Engineer: The target is a BON domain-containing protein from Rhizobium: MVFKPGTFFGEQPEIEVEFKNHAKLEEDIANALAVAGGIDAADVNVTVDGAGVVLSGSVATQEEIARATAVAEAISGTHPVRNDIAIG

The starting antibody Fv is: VH: EVKLEESGGGLVQPGGSMKLSCVASGIFFDVTGMSWVRQSPEKGLEWVAEIRIKLFNLATHYAASVKGRFTISRDDSKSSVYLQMNNLRPEDTGIYYCTTLKGLDRLLLYWGQGTSLTVSS VL: DIVLTQSPASLAVSLGQRATISCRASESVLSQGYNFLNWFQQRPGQPPKLLIYAASNLESGVPARFSGSGSGTDFSLNIHPMEEDDTAMYFCQQNKGLSITFGGGTKLEIK

The predicted pose of the binder on its target:
């Protein structure tokens, strides 16, 4: 995840979503999945390309699939999130 | 499905205070940014305030028209977002909507039905 | 703040015909290949509902007769064919700037 901090004047932080570094976005989403709780993310994979964010791999429950999507969406910016995670 | 329910609106005198509440269900609230948007016949739709998730240090932002007077806050254990409004003015009159923010780009996705605020003597 | 100017303010369209609503931004809402311009529908007595995000992407569950186009400062919402359920207010909205802003709205009704 890449944040551009606001201007030095404090009242006008610029939130700039970094779209050029797909590897950094993958890492930020993976870290968010690990930190957010409620998901065993050990077998979840994050792939970012020009079409968007794809979550794959496996989790134990449908609720974990839905939560993984919500976490990735919190980070993804305008990149759409597609969920290919299997239960198992 | 997703449900956002605002409450706390009503009639208040200029200079007074009011606190709005919004309870969310059907979403993972702790990873969903939240915002308030108001609507009046005179000014149309106006974004008011937003609060980010704990992962982003609960960062807040305000429209210039309300800065210093309004405070947005959230309680993730209650799936709730609040708007404390002080020193209210007649131009603050309107319907106040609770909304969700999708992603870092702050897409206003889900909206509640709104709660009415009237600031009048 | 980025000012959004919608035209026309009011539009009456015959059933089955095309409705076109314009939105002009006071400065570009394009950043890093994405147009931060969205369209909302507000039916009487209801809150706004997202139709189009990033200028041209249809939100889930929105009928294909809605479409968006444009880039930078000039944008359009198209509805074709016009149906009775499309009678509503329509707003453009930008989320590039620090302050989110909305257009003044366009009232669309059946002629």
């Amino acid at each position: 995840m890449v944040f551009k901090p606001g201007t030095f004047f404090g009242e006008q932080p610029e939130i700039e979503v970094e779209f050029k570094n797909h590897a950094k976005l993958e890492e930020d989403i993976a870290n968010a999945l690990a930190v957010a709780g409620g998901i065993d993310a050990a077998d979840v994979n994050v792939t970012v390309d020009g079409a968007g964010v794809v979550l794959s791999g496996s989790v134990a429950t449908q609720e974990e699939i839905a939560r993984a999507t919500a976490v990735a969406e919190a980070i993804s910016g305008t990149h759409p999130v597609r969920n290919d995670i299997a239960i198992g | 499905e997703v449900k956002l329910e605002e409450s706390g609106g009503g009639l208040v005198q200029p200079g007074g205070s009011m606190k709005l509440s919004c309870v969310a269900s059907g979403i993972f609230f702790d990873v969903t940014g939240m915002s308030w948007v108001r609507q009046s016949p005179e000014k149309g739709l106006e974004w008011v305030a937003e609060i980010r998730i704990k992962l982003f240090n609960l960062a807040t932002h305000y429209a210039a028209s309300v800065k210093g007077r309004f405070t947005i806050s959230r309680d993730d254990s209650k799936s709730s977002v609040y708007l404390q409004m002080n020193n209210l003015r007649p131009e603050d009159t309107g319907i106040y909507y609770c909304t969700t923010l999708k992603g870092l780009d702050r897409l206003l996705l889900y909206w509640g039905q709104g709660t009415s605020l009237t600031v009048s003597s | 703040d980025i000012v959004l100017t919608q035209s026309p303010a009011s539009l009456a369209v015959s059933l089955g015909q095309r409705a076109t609503i314009s939105c002009r931004a006071s400065e570009s809402v394009l950043s890093q290949g994405y147009n931060f311009l969205n369209w909302f529908q507000q039916r009487p007595g209801q809150p706004p509902k997202l139709l189009i995000y990033a200028a041209s992407n249809l939100e889930s569950g929105v009928p294909a007769r809605f479409s968006g186009s444009g880039s930078g400062t000039d944008f359009s919402l198209n509805i074709h064919p016009m149906e009775e359920d499309d009678t509503a207010m329509y707003f453009c909205q930008q989320n590039k700037g620090l302050s989110i802003t909305f257009g003044g709205g366009t009232k669309l009704e059946i002629k």

Analyst: Every structure and binding outcome here is a computed prediction, not a measurement.

Engineer: Numbering each chain sequentially, the first mutant is VH K102N/VL L98Y. VH Lys102 grazes target Glu73, and VL Leu98 has no stable contact. Should it bind worse than the starting design?

Analyst: Yes, it is predicted to be worse. VH Asn102 loses that contact, while VL Tyr98 only brushes target Gln12 and Pro13. Removing a positive charge near a glutamate may be the cost.

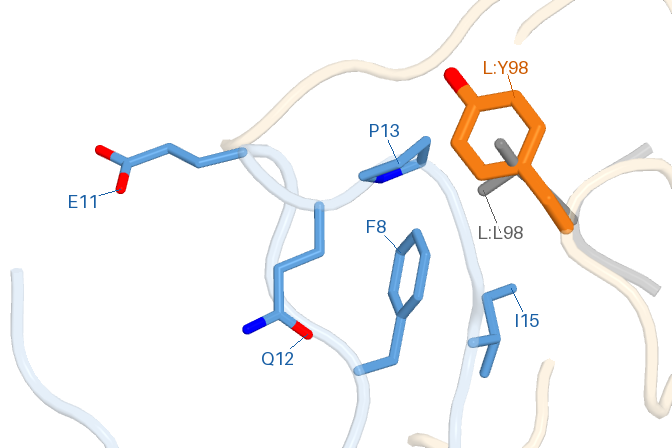
VL L98Y is shown near target Gln12 and Pro13, with the old side chain gray, the new one orange and target residues blue. Throughout, dashed lines are the polar contacts of just the one model drawn; some don't hold up in repeat predictions, and the text doesn't count them.

Engineer: VH Phe28 lies against target Glu63, Ala66, Arg67 and Ala70, and VL Tyr34 against target Thr78. Does VH F28L/VL Y34F hold on as well as before?

Analyst: No, it should hold on less well. VH Leu28 keeps only target Arg67 and Ala70, and VL Phe34 hardly reaches target Thr78. Leucine probably covers too little of the helix, though either replacement could be responsible.

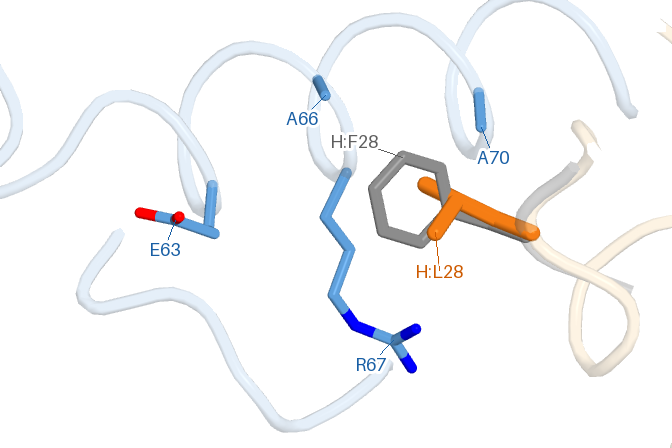
VH F28L is shown with target Glu63, Ala66, Arg67 and Ala70.

Engineer: Does VH L104F/VL Y34M leave binding intact? The old residues rest on target Ile75 and Thr78, respectively.

Analyst: Yes, predicted binding is essentially untouched, and the starting design stays. VH Phe104 meets target Phe3, Phe8 and Phe19 instead, and VL Met34 keeps target Thr78. One hydrophobic contact seems to substitute for another.

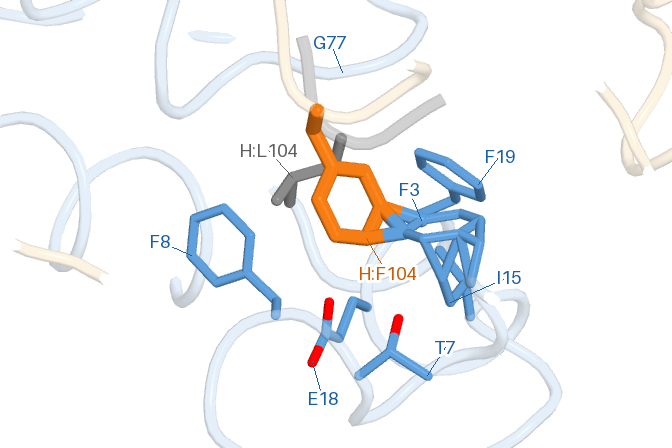
VH L104F is shown with target Phe3, Phe8 and Phe19.

Engineer: VH Glu50 has no stable contact, and VH Asp105 sits against target Gly77. Should VH E50V/D105L bind worse?

Analyst: Yes, it should. Neither new residue engages the target, although VH Leu104 picks up target Gly77. The lost aspartate contact may matter, or valine may disturb the antibody's own loops.

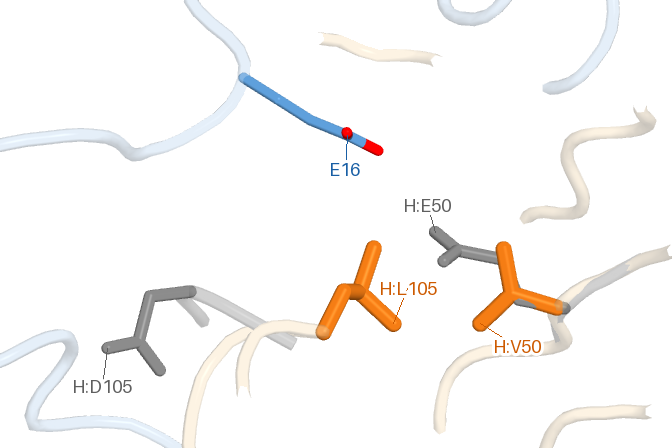
VH E50V/D105L is shown with target Glu16, the old binder overlaid on the new pose.

Engineer: Does VH F56I/VL L98S hold on as well? VH Phe56 leans on target Ile75, while VL Leu98 has no lasting partner.

Analyst: Yes, and even better in the prediction, making it the best design so far. The pose shifts, VH Ile56 only skims target Ile75, and VL Ser98 makes no stable contact. These contacts don't explain the gain.

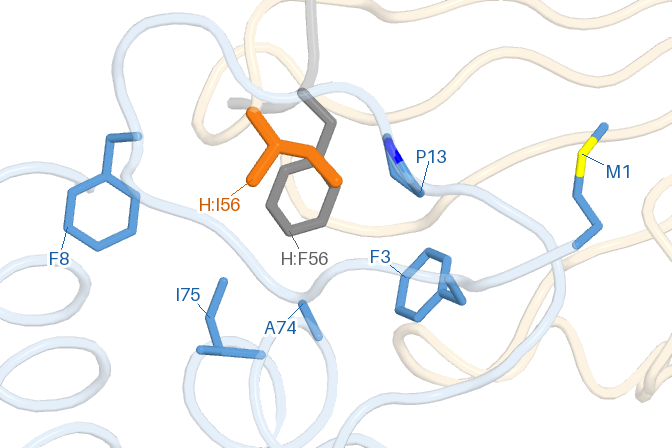
VH F56I is shown with target Ala74 and Ile75.

Engineer: In that design, VH Asp30 forms a salt bridge with target Arg67, and VL Phe36 rests on target Thr78. Does VH D30K/VL F36I leave binding intact?

Analyst: No, it severely impairs predicted binding, and no reliable pose emerges. Lysine would put a positive charge beside the arginine, plausibly turning attraction into repulsion. Losing the aromatic ring may add to the damage.

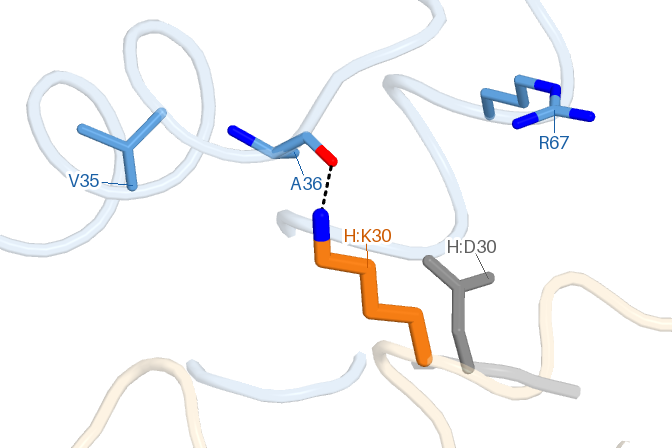
VH D30K is shown with target Val35, Ala36 and Arg67.

Engineer: VH D30S/L104I replaces the same aspartate and the leucine against target Ile75. Should it bind worse than the best design so far?

Analyst: Yes, it should be far worse, again without a trustworthy pose. Serine is neutral, so simply losing the salt bridge may be enough, although neither mutant changes VH Asp30 alone.

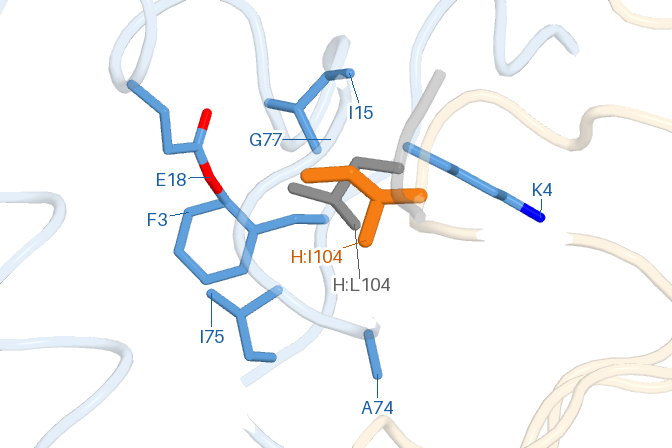
VH L104I is shown with target Ile15, Ile75 and Gly77.

Engineer: VH Val31 nestles against target Ala70 and Val71, and VH Asn57 has no stable contact. Does VH V31I/N57S hold on as well?

Analyst: No, its predicted hold is weaker. VH Ile31 keeps both partners, and contacts even appear elsewhere, so the cause is unclear. The extra bulk might nudge the antibody into a less favorable pose.

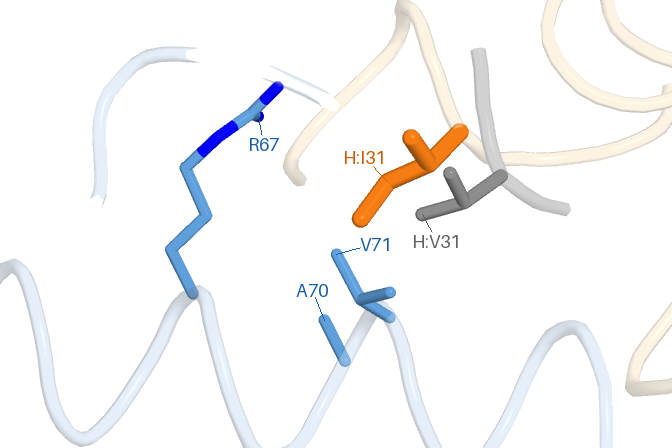
VH V31I is shown with target Arg67, Ala70 and Val71.

Engineer: Does VH N57H/G103W leave binding intact? The asparagine is unengaged, and the glycine grazes target Glu73 and Ala74.

Analyst: No, it is expected to impair binding. VH His57 stays unengaged, while VH Trp103 lies against target Glu73 and makes a backbone-to-backbone hydrogen bond with it. Glycine may allow a loop shape worth more than those contacts.

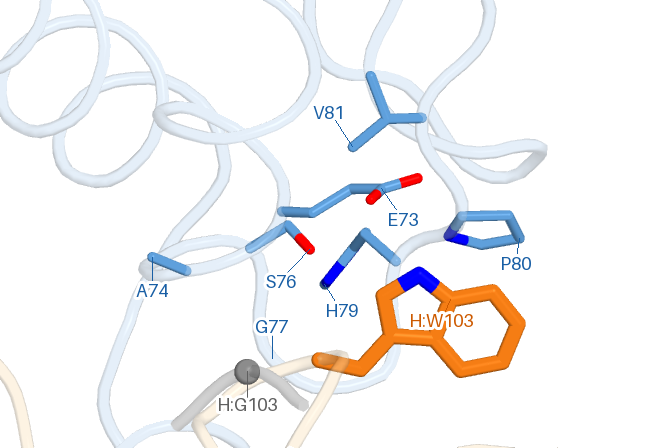
VH G103W is shown with target Glu73, Ala74 and Gly77.

Engineer: VL Tyr34 rests on target Thr78, and VL Ser98 has no lasting partner. Should VL Y34D/S98R bind worse?

Analyst: Yes, the prediction is worse. VL Asp34 scarcely reaches target Thr78, and VL Arg98 finds no partner. A short, charged side chain probably cannot cover the threonine as tyrosine does.

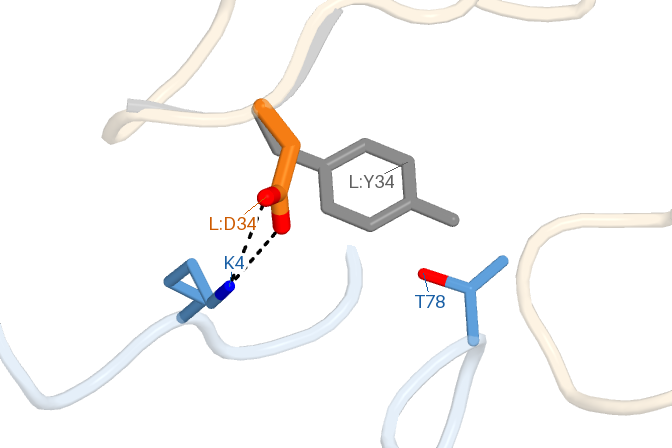
VL Y34D is shown with target Lys4 and Thr78, the old binder overlaid on the new pose.

Engineer: VH Ile56 skims target Ile75, and VH Asp105 now only brushes target Gly77 and Thr78. Does VH I56L/D105I hold on as well?

Analyst: Yes, it should hold even better, and it becomes the best design so far. VH Leu56 lightly touches target Ala74 and Ile75, while VH Ile105 settles against target Gly77 and Thr78. That closer fit may help, but hydrophobicity is no guarantee, since the earlier mutant with VH Leu105 fares worse.

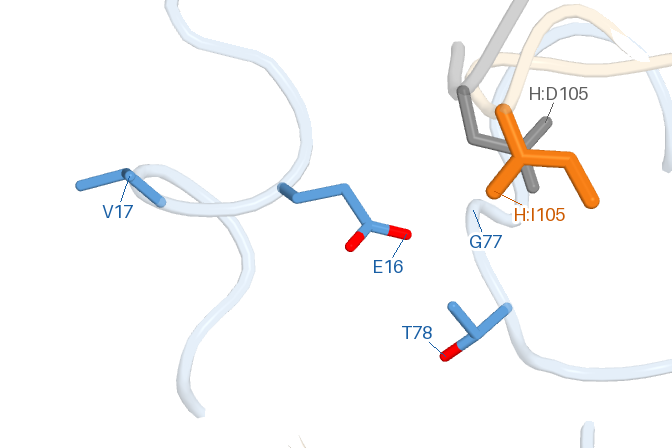
VH D105I is shown with target Val17, Gly77 and Thr78.

Engineer: Does VH N57F/I105T leave binding intact? It replaces the unengaged asparagine and that new isoleucine against target Gly77 and Thr78.

Analyst: Yes, modelled binding is essentially unchanged, so neither replacement is kept. VH Thr105 retains both contacts, and VH Phe57 grazes target Gln12. Threonine and isoleucine both branch at the beta carbon, suggesting that shape matters here.

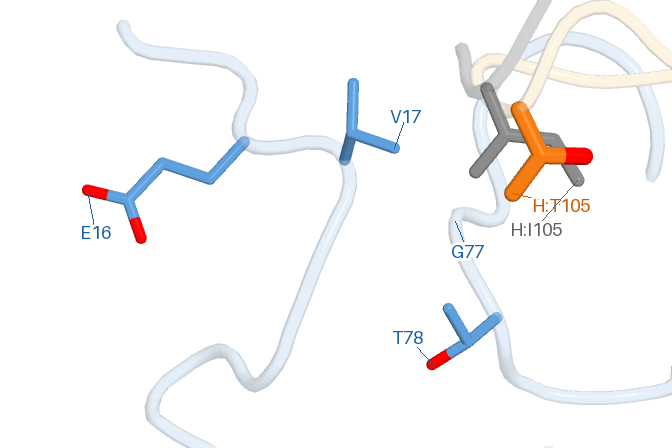
VH I105T is shown with target Gly77 and Thr78.

Engineer: VH L56F/I105D restores the starting residues, replacing the leucine near target Ala74 and Ile75 and the isoleucine on target Gly77 and Thr78. Should it bind worse?

Analyst: Yes, it should. VH Phe56 meets target Pro5 and Ile75, and VH Asp105 contacts target Gly77 and hydrogen-bonds to the backbone of target Thr78. Accommodating the ring or partly burying the charge may cost more than these contacts return.

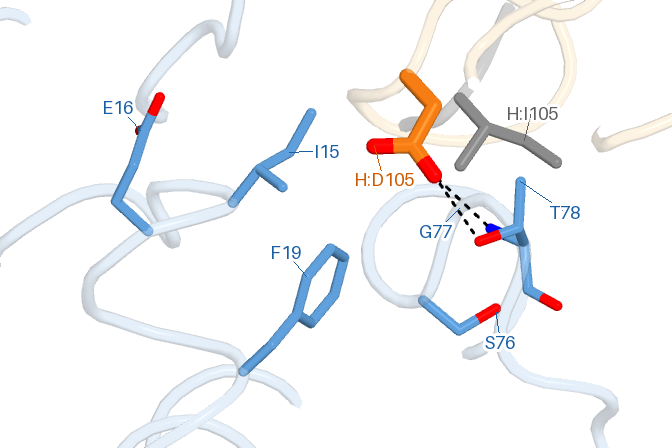
VH I105D is shown with target Ser76, Gly77 and Thr78.

Engineer: Does VH L56F/L104A hold on as well? VH Leu56 skims target Ala74 and Ile75, and VH Leu104 now sits among target Ile15, Phe19, Ile75 and Gly77.

Analyst: No, it is predicted to hold less well. VH Phe56 rests on target Ile75, VH Ala104 makes only glancing contacts, and VH Leu55 loses target Val35. Alanine probably underfills a hydrophobic patch, though the phenylalanine may also contribute.

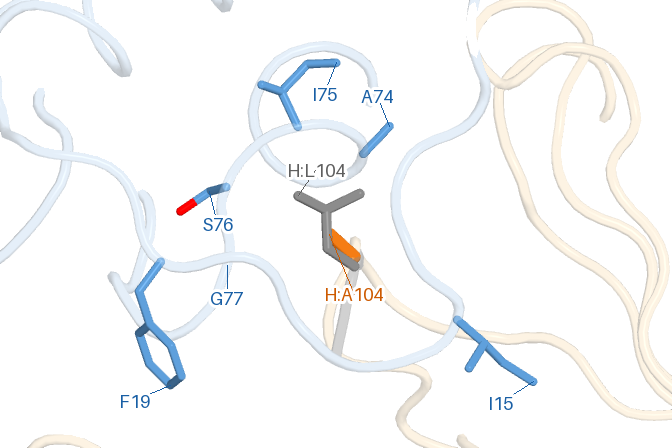
VH L104A is shown with target Ile15, Phe19, Ile75 and Gly77.

Engineer: VH Arg52 has no stable contact, and VL Tyr34 still covers target Thr78. Does VH R52S/VL Y34W leave binding intact?

Analyst: Yes, predicted binding is about the same, and the best design so far stays. VH Ser52 is unengaged, and VL Trp34 keeps target Thr78. Like methionine, tryptophan seems able to preserve a contact that weakens in the phenylalanine and aspartate mutants.

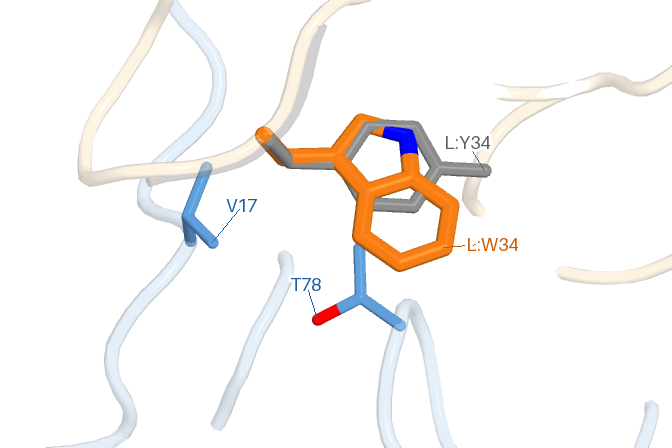
VL Y34W is shown with target Val17 and Thr78, the old binder overlaid on the new pose.

Engineer: Should VH G103N/VL F36L bind worse? The glycine brushes target Glu73 and Ala74, and the phenylalanine leans on target Thr78.

Analyst: Yes, weaker binding is expected. VH Asn103 meets target Gly77 and hydrogen-bonds to its backbone, but VL Leu36 hardly reaches target Thr78. Losing glycine's flexibility or the ring's reach could explain it.

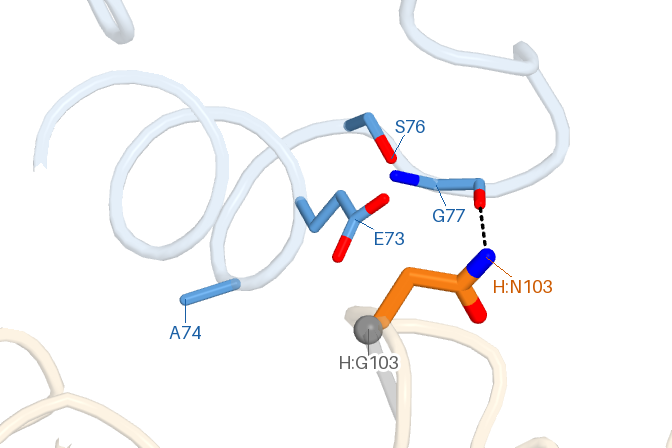
VH G103N is shown with target Glu73, Ala74 and Gly77.

Engineer: VL Gln32 grazes target Glu16, and VL Asn95 has no lasting partner. Does VL Q32S/N95S hold on as well?

Analyst: Yes, and even better by prediction, so both replacements are kept. VL Ser32 sits against target Glu18 and hydrogen-bonds to it, while VL Ser95 stays unengaged. In the shifted pose, VH Lys102 forms a salt bridge with target Glu73. The smaller side chains may let these polar pairs line up.

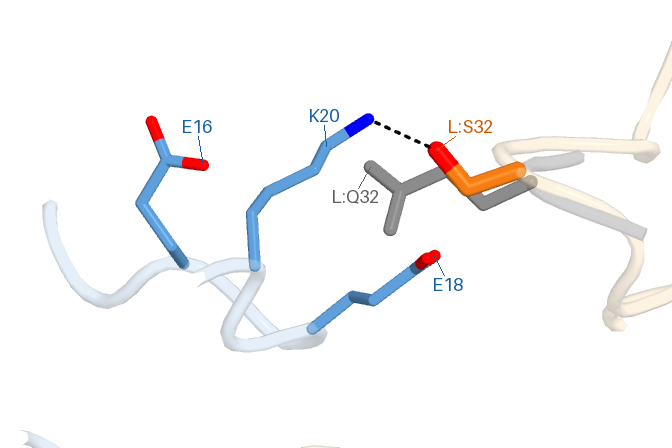
VL Q32S is shown with target Glu16, Glu18 and Lys20.

Engineer: Which design is best overall?

Analyst: The one carrying VH F56L/D105I and VL Q32S/N95S/L98S, predicted to bind far better than the start, with a confidently modelled interface: VH: EVKLEESGGGLVQPGGSMKLSCVASGIFFDVTGMSWVRQSPEKGLEWVAEIRIKLLNLATHYAASVKGRFTISRDDSKSSVYLQMNNLRPEDTGIYYCTTLKGLIRLLLYWGQGTSLTVSS VL: DIVLTQSPASLAVSLGQRATISCRASESVLSSGYNFLNWFQQRPGQPPKLLIYAASNLESGVPARFSGSGSGTDFSLNIHPMEEDDTAMYFCQQSKGSSITFGGGTKLEIK

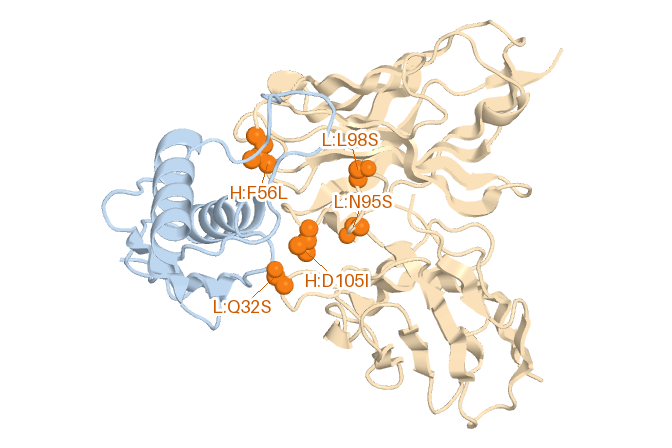
The final complex is shown with the target pale blue, the binder pale orange and side chains that differ from the start as orange spheres.

Engineer: What does this target want from a binder?

Analyst: The replacements come in pairs, so individual preferences are inferences. Along the target's helices, the predictions favor an aromatic VH Phe28 over target Glu63, Ala66 and Arg67, a compact VH Val31 against target Ala70 and Val71, and a hydrophobic VH Leu55 on target Val35. They also favor complementary charges, with VH Asp30 facing target Arg67 and VH Lys102 facing target Glu73.

At the target's loops, they favor a sizable hydrophobic residue at VH 104, where leucine reaches target Ile15 and Val17, and beta-branched isoleucine or threonine at VH 105 against target Gly77 and Thr78. Target Thr78 is also covered by VL Phe36 and by tyrosine, tryptophan or methionine at VL 34, while a small hydrogen-bond donor at VL 32 suits target Glu18.

The predictions lean toward leucine or isoleucine over phenylalanine at VH 56. They argue against replacing VH Gly103, shrinking VH Leu104 or loosening the cover on target Thr78, and most strongly against giving up VH Asp30.